# Designing a minibinder against a metal-binding protein from Pseudomonadota

The target is a metal-binding protein from Pseudomonadota.

Target sequence: MTSRRSLMLGAAAAAALFPALGARATGPAITVHKDPSCGCCDGWVEHLRRAGFQVAVAEGDVQAAKHSLGVPEDLASCHTATVGGYVVEGHVPAHAITRLLAERPTIAGLAVPGMPAGSPGMEGGRPETYAVIAFAPAGRSTFGRYREARPA

Starting minibinder: QPPTMEDFRRAAERDPERFRRAYERHREAYRRGDKEAADRVLADLLGISLEIARRYGQYAGSMFSFYMMQNQ

The predicted pose of the binder on its target:
Amino acid sequence: MTSRRSLMLGAAAAAALFPALGARATGPAITVHKDPSCGCCDGWVEHLRRAGFQVAVAEGDVQAAKHSLGVPEDLASCHTATVGGYVVEGHVPAHAITRLLAERPTIAGLAVPGMPAGSPGMEGGRPETYAVIAFAPAGRSTFGRYREARPA
Amino acid sequence: QPPTMEDFRRAAERDPERFRRAYERHREAYRRGDKEAADRVLADLLGISLEIARRYGQYAGSMFSFYMMQNQ
């Protein structure tokens, strides 16, 4: 009775179950270009991670990344990201990014210009209502308005 | 009460070399996780109390980095 190979097949089946049992709810992958010492950028990254995004950080020349990705200069913020084929500029709430990925409009990306008080990663000031701007070569429109991380 | 982008612009215009050195000190303190050192740089640069710098340090430090990126 030498059926040690049957035990190995059983172990392999158990190993296959490990990935299935470990199947994790993995959110969308997002790459964030930021300066290493940007605190609000770190706060925004944490906001995205709490919302379930898989965030990869690329530290380097953020201005070069913006130019390569076609970010309009007047919409610029402190960091630039890519997700699902879209550009996401600045402190865009996870809620808006989730809507972007669900709707998949024919646009280049979303932007929150500057650093509005209370936007994700910019906590500590008096919160303001701010626009999330959809941009494309053809033009721009308001994607939504937000206060803190929620639709306003 | 929170520091503003205008406060950083004024500090940079008053003494550009001191401003640049403050940025490098703040950046180095931030990288090593030394929040107290980073907040003291902000307090000294902007002429605000250490208590205000501690309360708004991430917010103000983010403006500092953004200002430097915009004015490189």

All structures and binding effects described here are predicted by computation, and none has been measured in the laboratory.

## 1. F66W

The swap F66W ranks about level with the starting design, which remains the template, the design on which each variant is built. In binder helix 4, F66 lies against target S77, C78, G114 and M115. The larger tryptophan trades G114 for A76, while binder M69 loses touch with target Q63. The contacts appear to be rearranged with no net benefit.

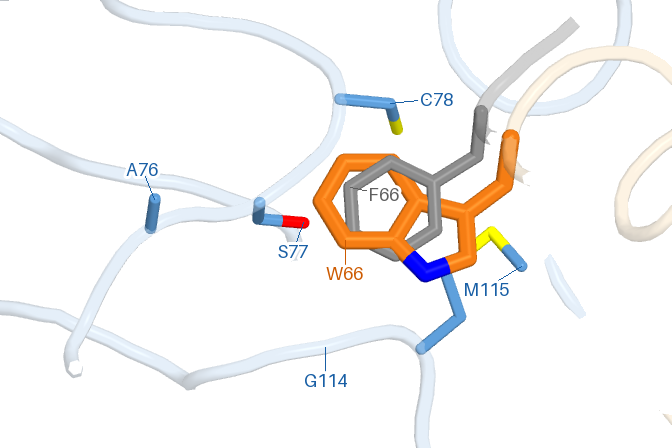
F66W is shown with target A76, S77, C78, G114 and M115, with the old side chain in gray, the new one in orange and target residues in blue. Each close-up shows one of several predicted models, with close polar atoms joined by dashes; the text counts only contacts that most of the models share.

## 2. Q58N

Q58N leaves predicted affinity essentially unchanged and is not kept. Q58, in binder helix 4, rests against target G39 and hydrogen-bonds to its backbone. Asparagine offers the same amide on a shorter side chain, but this variant cannot be modelled reliably, so the fate of that bond is unknown.

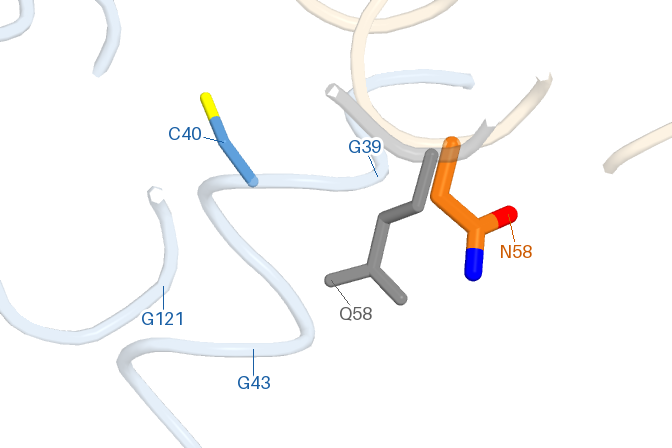
Q58N is shown with target G39, C40, G43 and G121.

## 3. F66D

F66D is a predicted loss, so the template keeps F66. The variant's placement is uncertain, but a small, charged aspartate is probably a poor substitute for the ring that covers target S77, C78, G114 and M115. Burying a carboxylate without a compensating partner is costly.

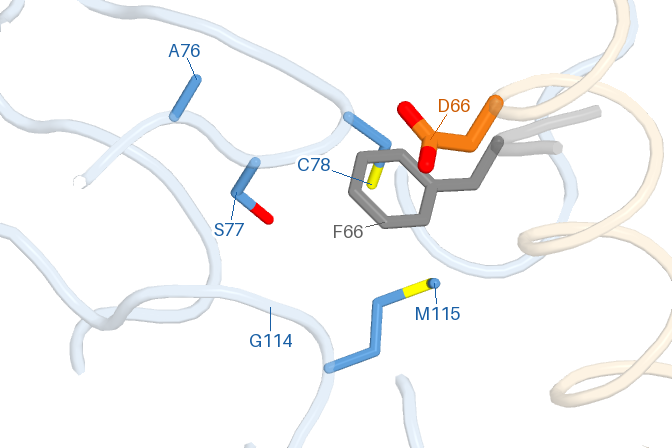
F66D is shown with target A76, S77, C78, G114 and M115.

## 4. F66K

With F66K, predicted affinity decreases, and the swap is dropped. No dependable structure shows where the lysine goes. Since either charge does worse than an aromatic ring, the patch around target C78 and M115 seems to prefer a broad, nonpolar partner.

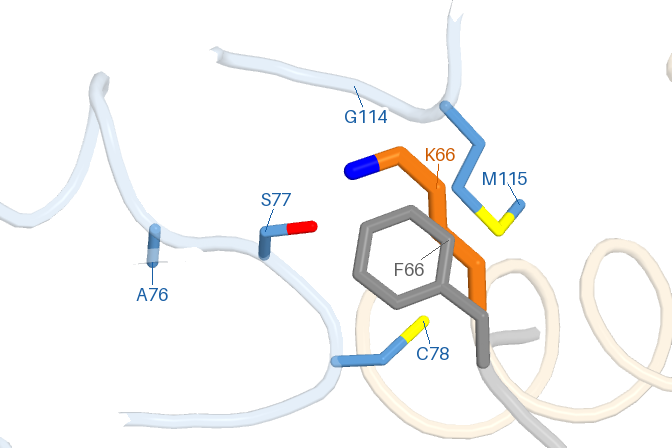
F66K is shown with target A76, S77, C78, G114 and M115.

## 5. M69K

M69K ranks worse and is set aside. Near the end of binder helix 4, M69 touches target V62, Q63, K66 and C78. The lysine's position is unresolved, but it may be unfavorable to bring a positive charge close to the target's nonpolar V62 and positively charged K66.

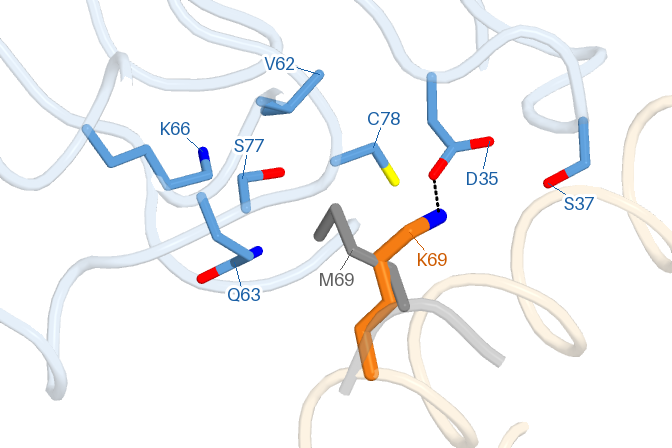
M69K is shown with target D35, S37, V62, Q63, K66, S77 and C78.

## 6. S65M

S65M is expected to enhance affinity and becomes part of the template. S65, in binder helix 4, only grazes target S37 and C38, whereas methionine reaches far enough to settle against C38 and C78. Its flexible, nonpolar side chain suits cysteine neighbors and plausibly fills space that serine left empty. The predicted gain comes even though binder M69 loses its contact with target Q63.

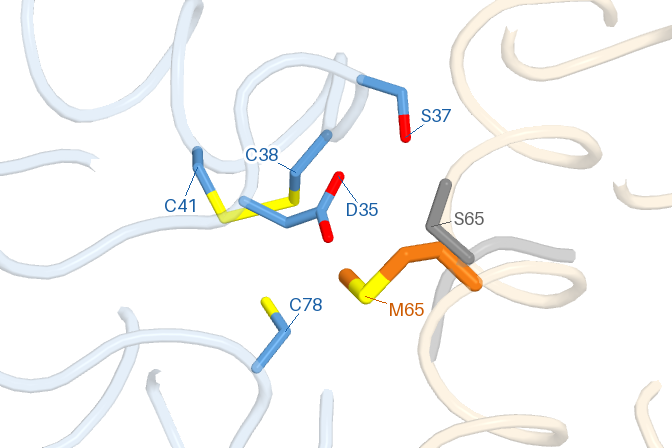
S65M is shown with target D35, S37, C38, C41 and C78.

## 7. M69A

M69A is predicted to destabilize the complex, so M69 stays. In the current template, this methionine meets target V62 and C78. The variant has no trustworthy model, but alanine is probably too short to cover that surface. Together with the lysine result, this suggests a preference for nonpolar bulk.

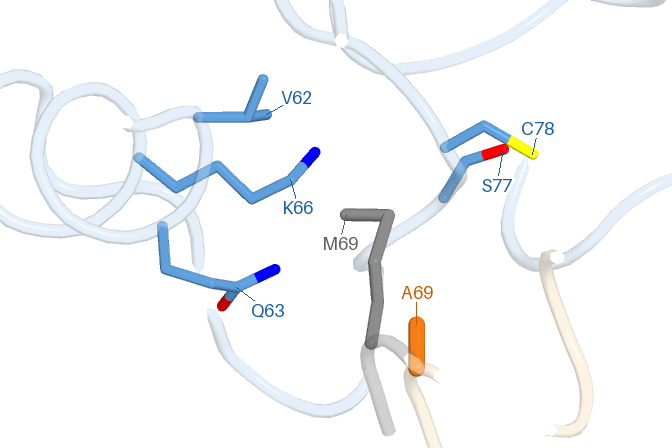
M69A is shown with target V62, Q63, K66, S77 and C78.

## 8. M63V

M63V makes no appreciable difference to the ranking and is not adopted. M63, in binder helix 4, leans on target M115, while the shorter valine only brushes M115 and M122. Close packing from this position therefore seems dispensable.

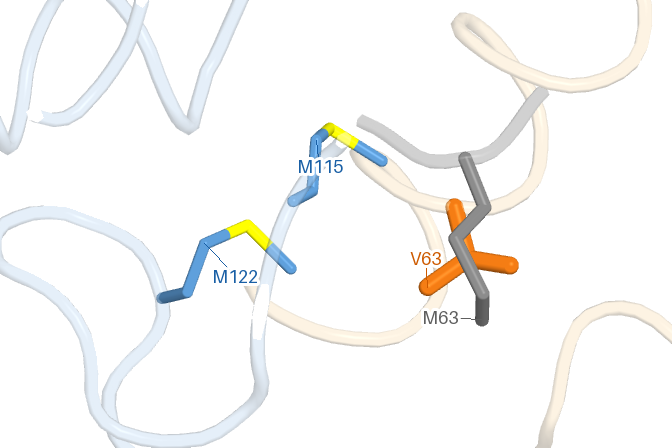
M63V is shown with target M115 and M122.

## 9. R27Y

R27Y is expected to reduce affinity, and the template is unchanged. From binder helix 2, R27 forms a salt bridge with target D35 and lies alongside S37. The tyrosine cannot be placed with confidence, but an uncharged ring cannot supply that ion pair, which is a likely reason for the loss.

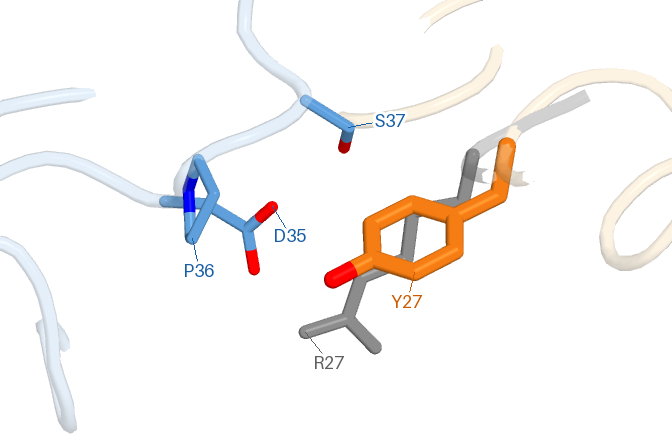
R27Y is shown with target D35, P36 and S37.

## 10. Q58N

On the template carrying M65, Q58N again ranks about the same and is not retained. Here binder Q58 touches target G39 without the backbone hydrogen bond, and the shorter asparagine makes no lasting contact. The glutamine's contact apparently contributes little.

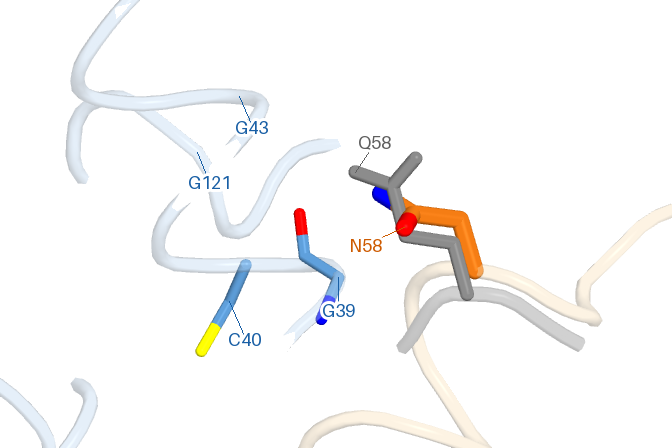
Q58N is shown with target G39, C40, G43 and G121.

## 11. R31I

R31I gives a predicted gain and joins S65M in the template. R31, in binder helix 2, only skims target P36 and S37, whereas isoleucine fits snugly against both. A compact hydrocarbon side chain is a natural match for a proline ring. Binder R27 also gains a hydrogen bond to target S37, so the benefit may come from both the new packing and a better-seated neighbor.

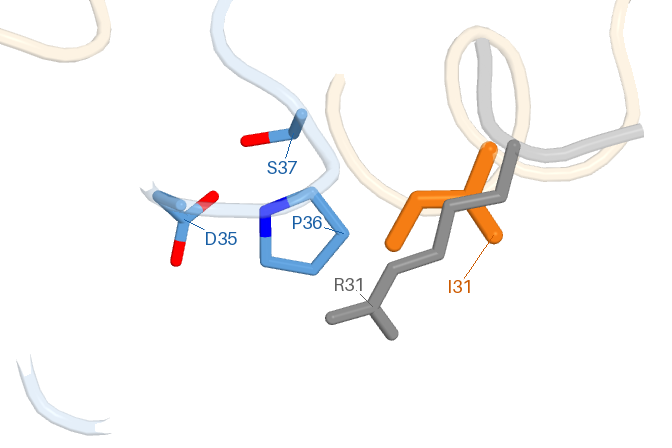
R31I is shown with target D35, P36 and S37.

## 12. Y59T

The Y59T variant ranks on a par with the template, which keeps its tyrosine. Y59, in binder helix 4, covers target M122 and G125, while threonine retains only M122. Elsewhere, binder S62 gains a hydrogen bond to the backbone of target G39, binder M65 reaches target D35, and binder M69 regains target Q63. These additions may offset the loss of the ring.

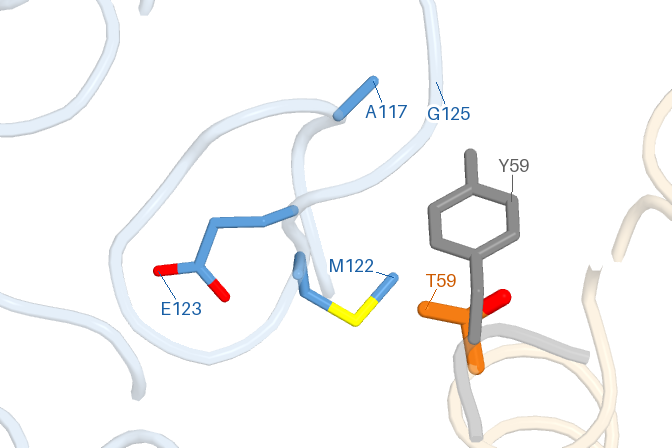
Y59T is shown with target A117, M122, E123 and G125.

## 13. R27N

Predicted affinity decreases sharply with R27N, and the swap is discarded. Asparagine still touches target S37, but loses the arginine's hydrogen bond to it and the salt bridge with D35. Binder F66 also separates from target C78, although binder S62 picks up target M122. Both tyrosine and asparagine rank below arginine, suggesting that this site needs a long side chain with a positive tip.

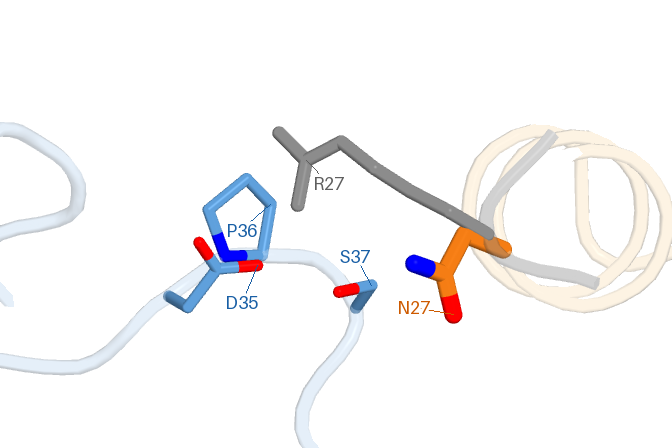
R27N is shown with target D35, P36 and S37.

## 14. M69W

M69W is predicted to be roughly neutral and is not carried forward. Binder M69 now touches only target C78, and tryptophan adds V62. However, binder M63 loses target M115, and binder F66 loses target S77 and C78. The large ring seems to provide the nonpolar bulk this position prefers, but at its neighbors' expense.

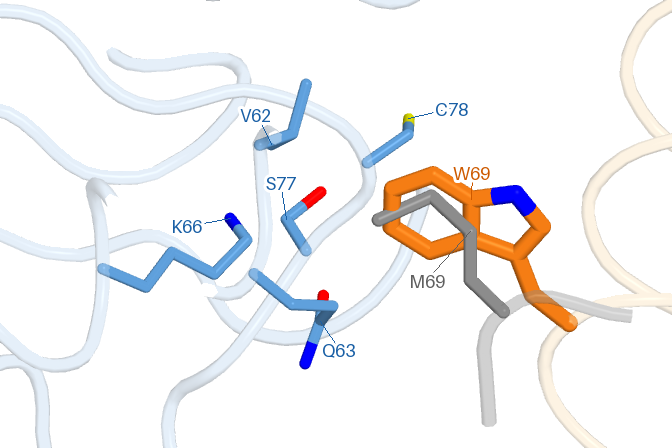
M69W is shown with target V62, Q63, K66, S77 and C78.

## 15. Q70V

Q70V brings no clear change in predicted affinity, so Q70 remains. At this position near the binder's C-terminus, in helix 4, neither residue engages the target consistently. A more hydrophobic side chain presumably offers little when it has no surface to bury against.

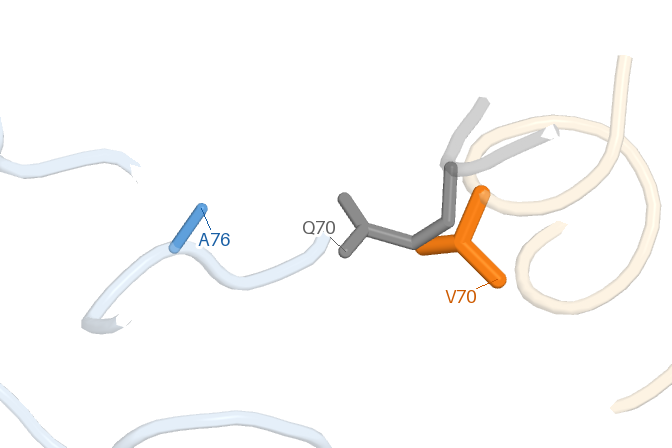
Q70V is shown with target A76.

## 16. Y30S

Y30S ranks below the template and is not kept. Y30, in binder helix 2, stretches across target S37, C38 and G39 and hydrogen-bonds to D42. Serine keeps only the S37 contact. It has a hydroxyl too, but apparently lacks the reach to deliver it to D42 or to cover the surface along the way.

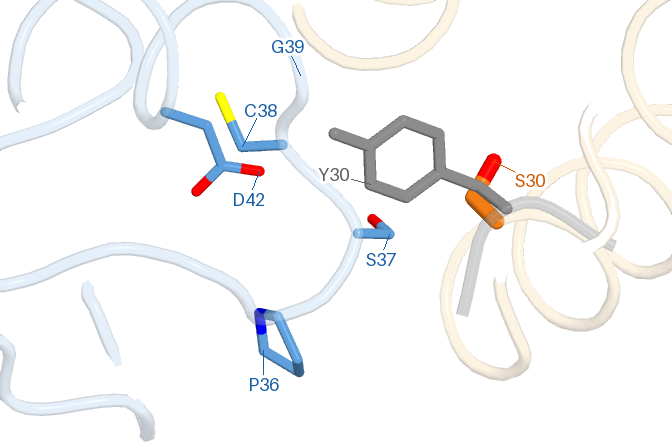
Y30S is shown with target P36, S37, C38, G39 and D42.

## 17. Y30L

The swap Y30L is a predicted loss, leaving Y30 in place. Leucine touches only target S37 and cannot hydrogen-bond to D42, and binder R27 and I31 both lose their packing against S37. Neither a small hydroxyl-bearing residue nor an aliphatic one matches tyrosine, which suggests that its flat ring and distant hydroxyl work together.

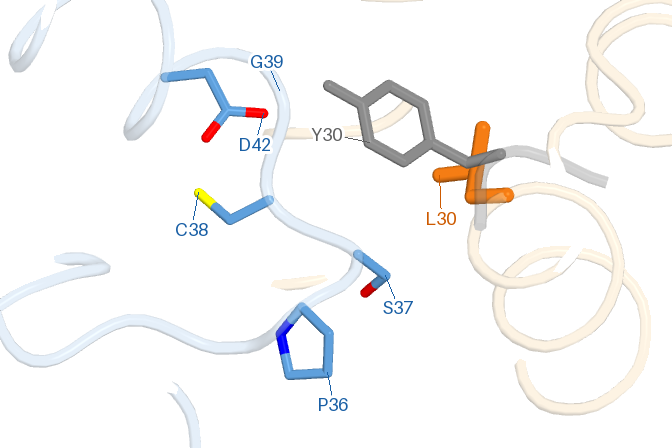
Y30L is shown with target P36, S37, C38, G39 and D42.

## 18. F66W

On the template carrying I31 and M65, F66W is predicted to stabilize the complex greatly, and it is adopted. Tryptophan meets the same target residues as phenylalanine, S77, C78, G114 and M115, while binder M63 loses target M115. The contacts alone do not explain so large a gain, though the broader ring may cover the patch more fully.

The same swap is neutral in the starting design, so its value appears to depend on S65M, R31I or both. The adjacent M65 is a plausible partner, but no variant separates the two. A neutral swap can be worth revisiting once its surroundings change.

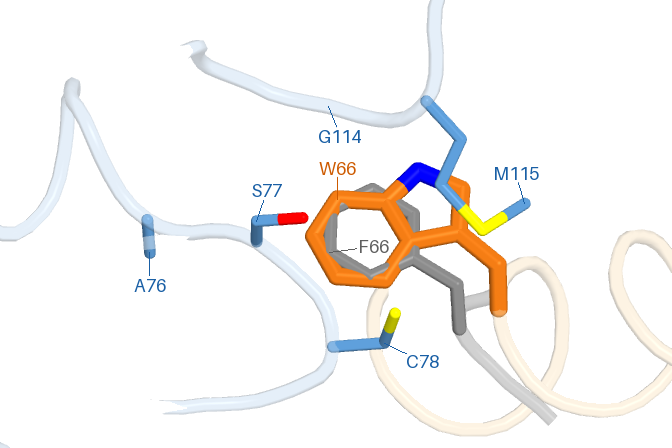
F66W is shown with target A76, S77, C78, G114 and M115.

## The final design

The best design is R31I + S65M + F66W. It ranks far better than the starting design, and its interface is predicted with confidence.

Final sequence: QPPTMEDFRRAAERDPERFRRAYERHREAYIRGDKEAADRVLADLLGISLEIARRYGQYAGSMFMWYMMQNQ

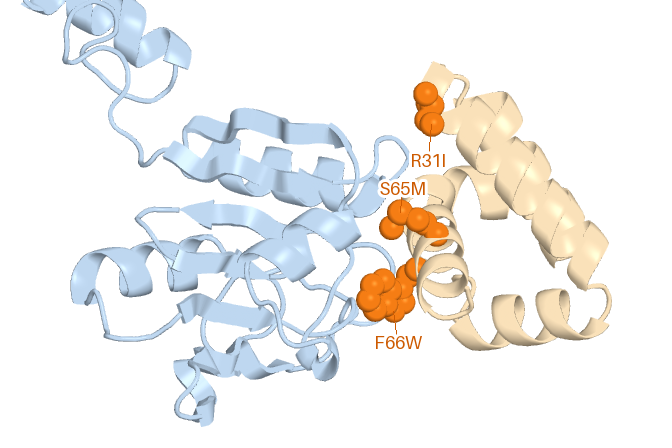
The whole final complex is shown with the target in pale blue, the binder in pale orange and the side chains that differ from the start as orange spheres.

## What this target wants from a binder

On binder helix 2, the predictions favor a long, positively charged side chain at position 27, where arginine pairs with target D35 and hydrogen-bonds to S37. Position 30 suits tyrosine, which spans target S37 to G39 and reaches D42. Position 31 benefits from a compact hydrophobic residue against target P36 and S37.

On binder helix 4, they favor a flexible, nonpolar methionine at position 65, against target C38. Position 66 suits a large aromatic over target S77, C78, G114 and M115, with tryptophan best once I31 and M65 are present. Nonpolar bulk is also preferred at position 69, although M69 makes no clear contact in the final model. Binder S62 hydrogen-bonds to the backbone of target C40, and binder Y56 touches target G124, but neither is tested by a swap. Binder positions 58, 59, 63 and 70 tolerate the swaps tried.

The predictions argue against removing the charge at binder position 27, replacing the tyrosine at 30 with a smaller residue, placing either charge at 66, and putting lysine or alanine at 69.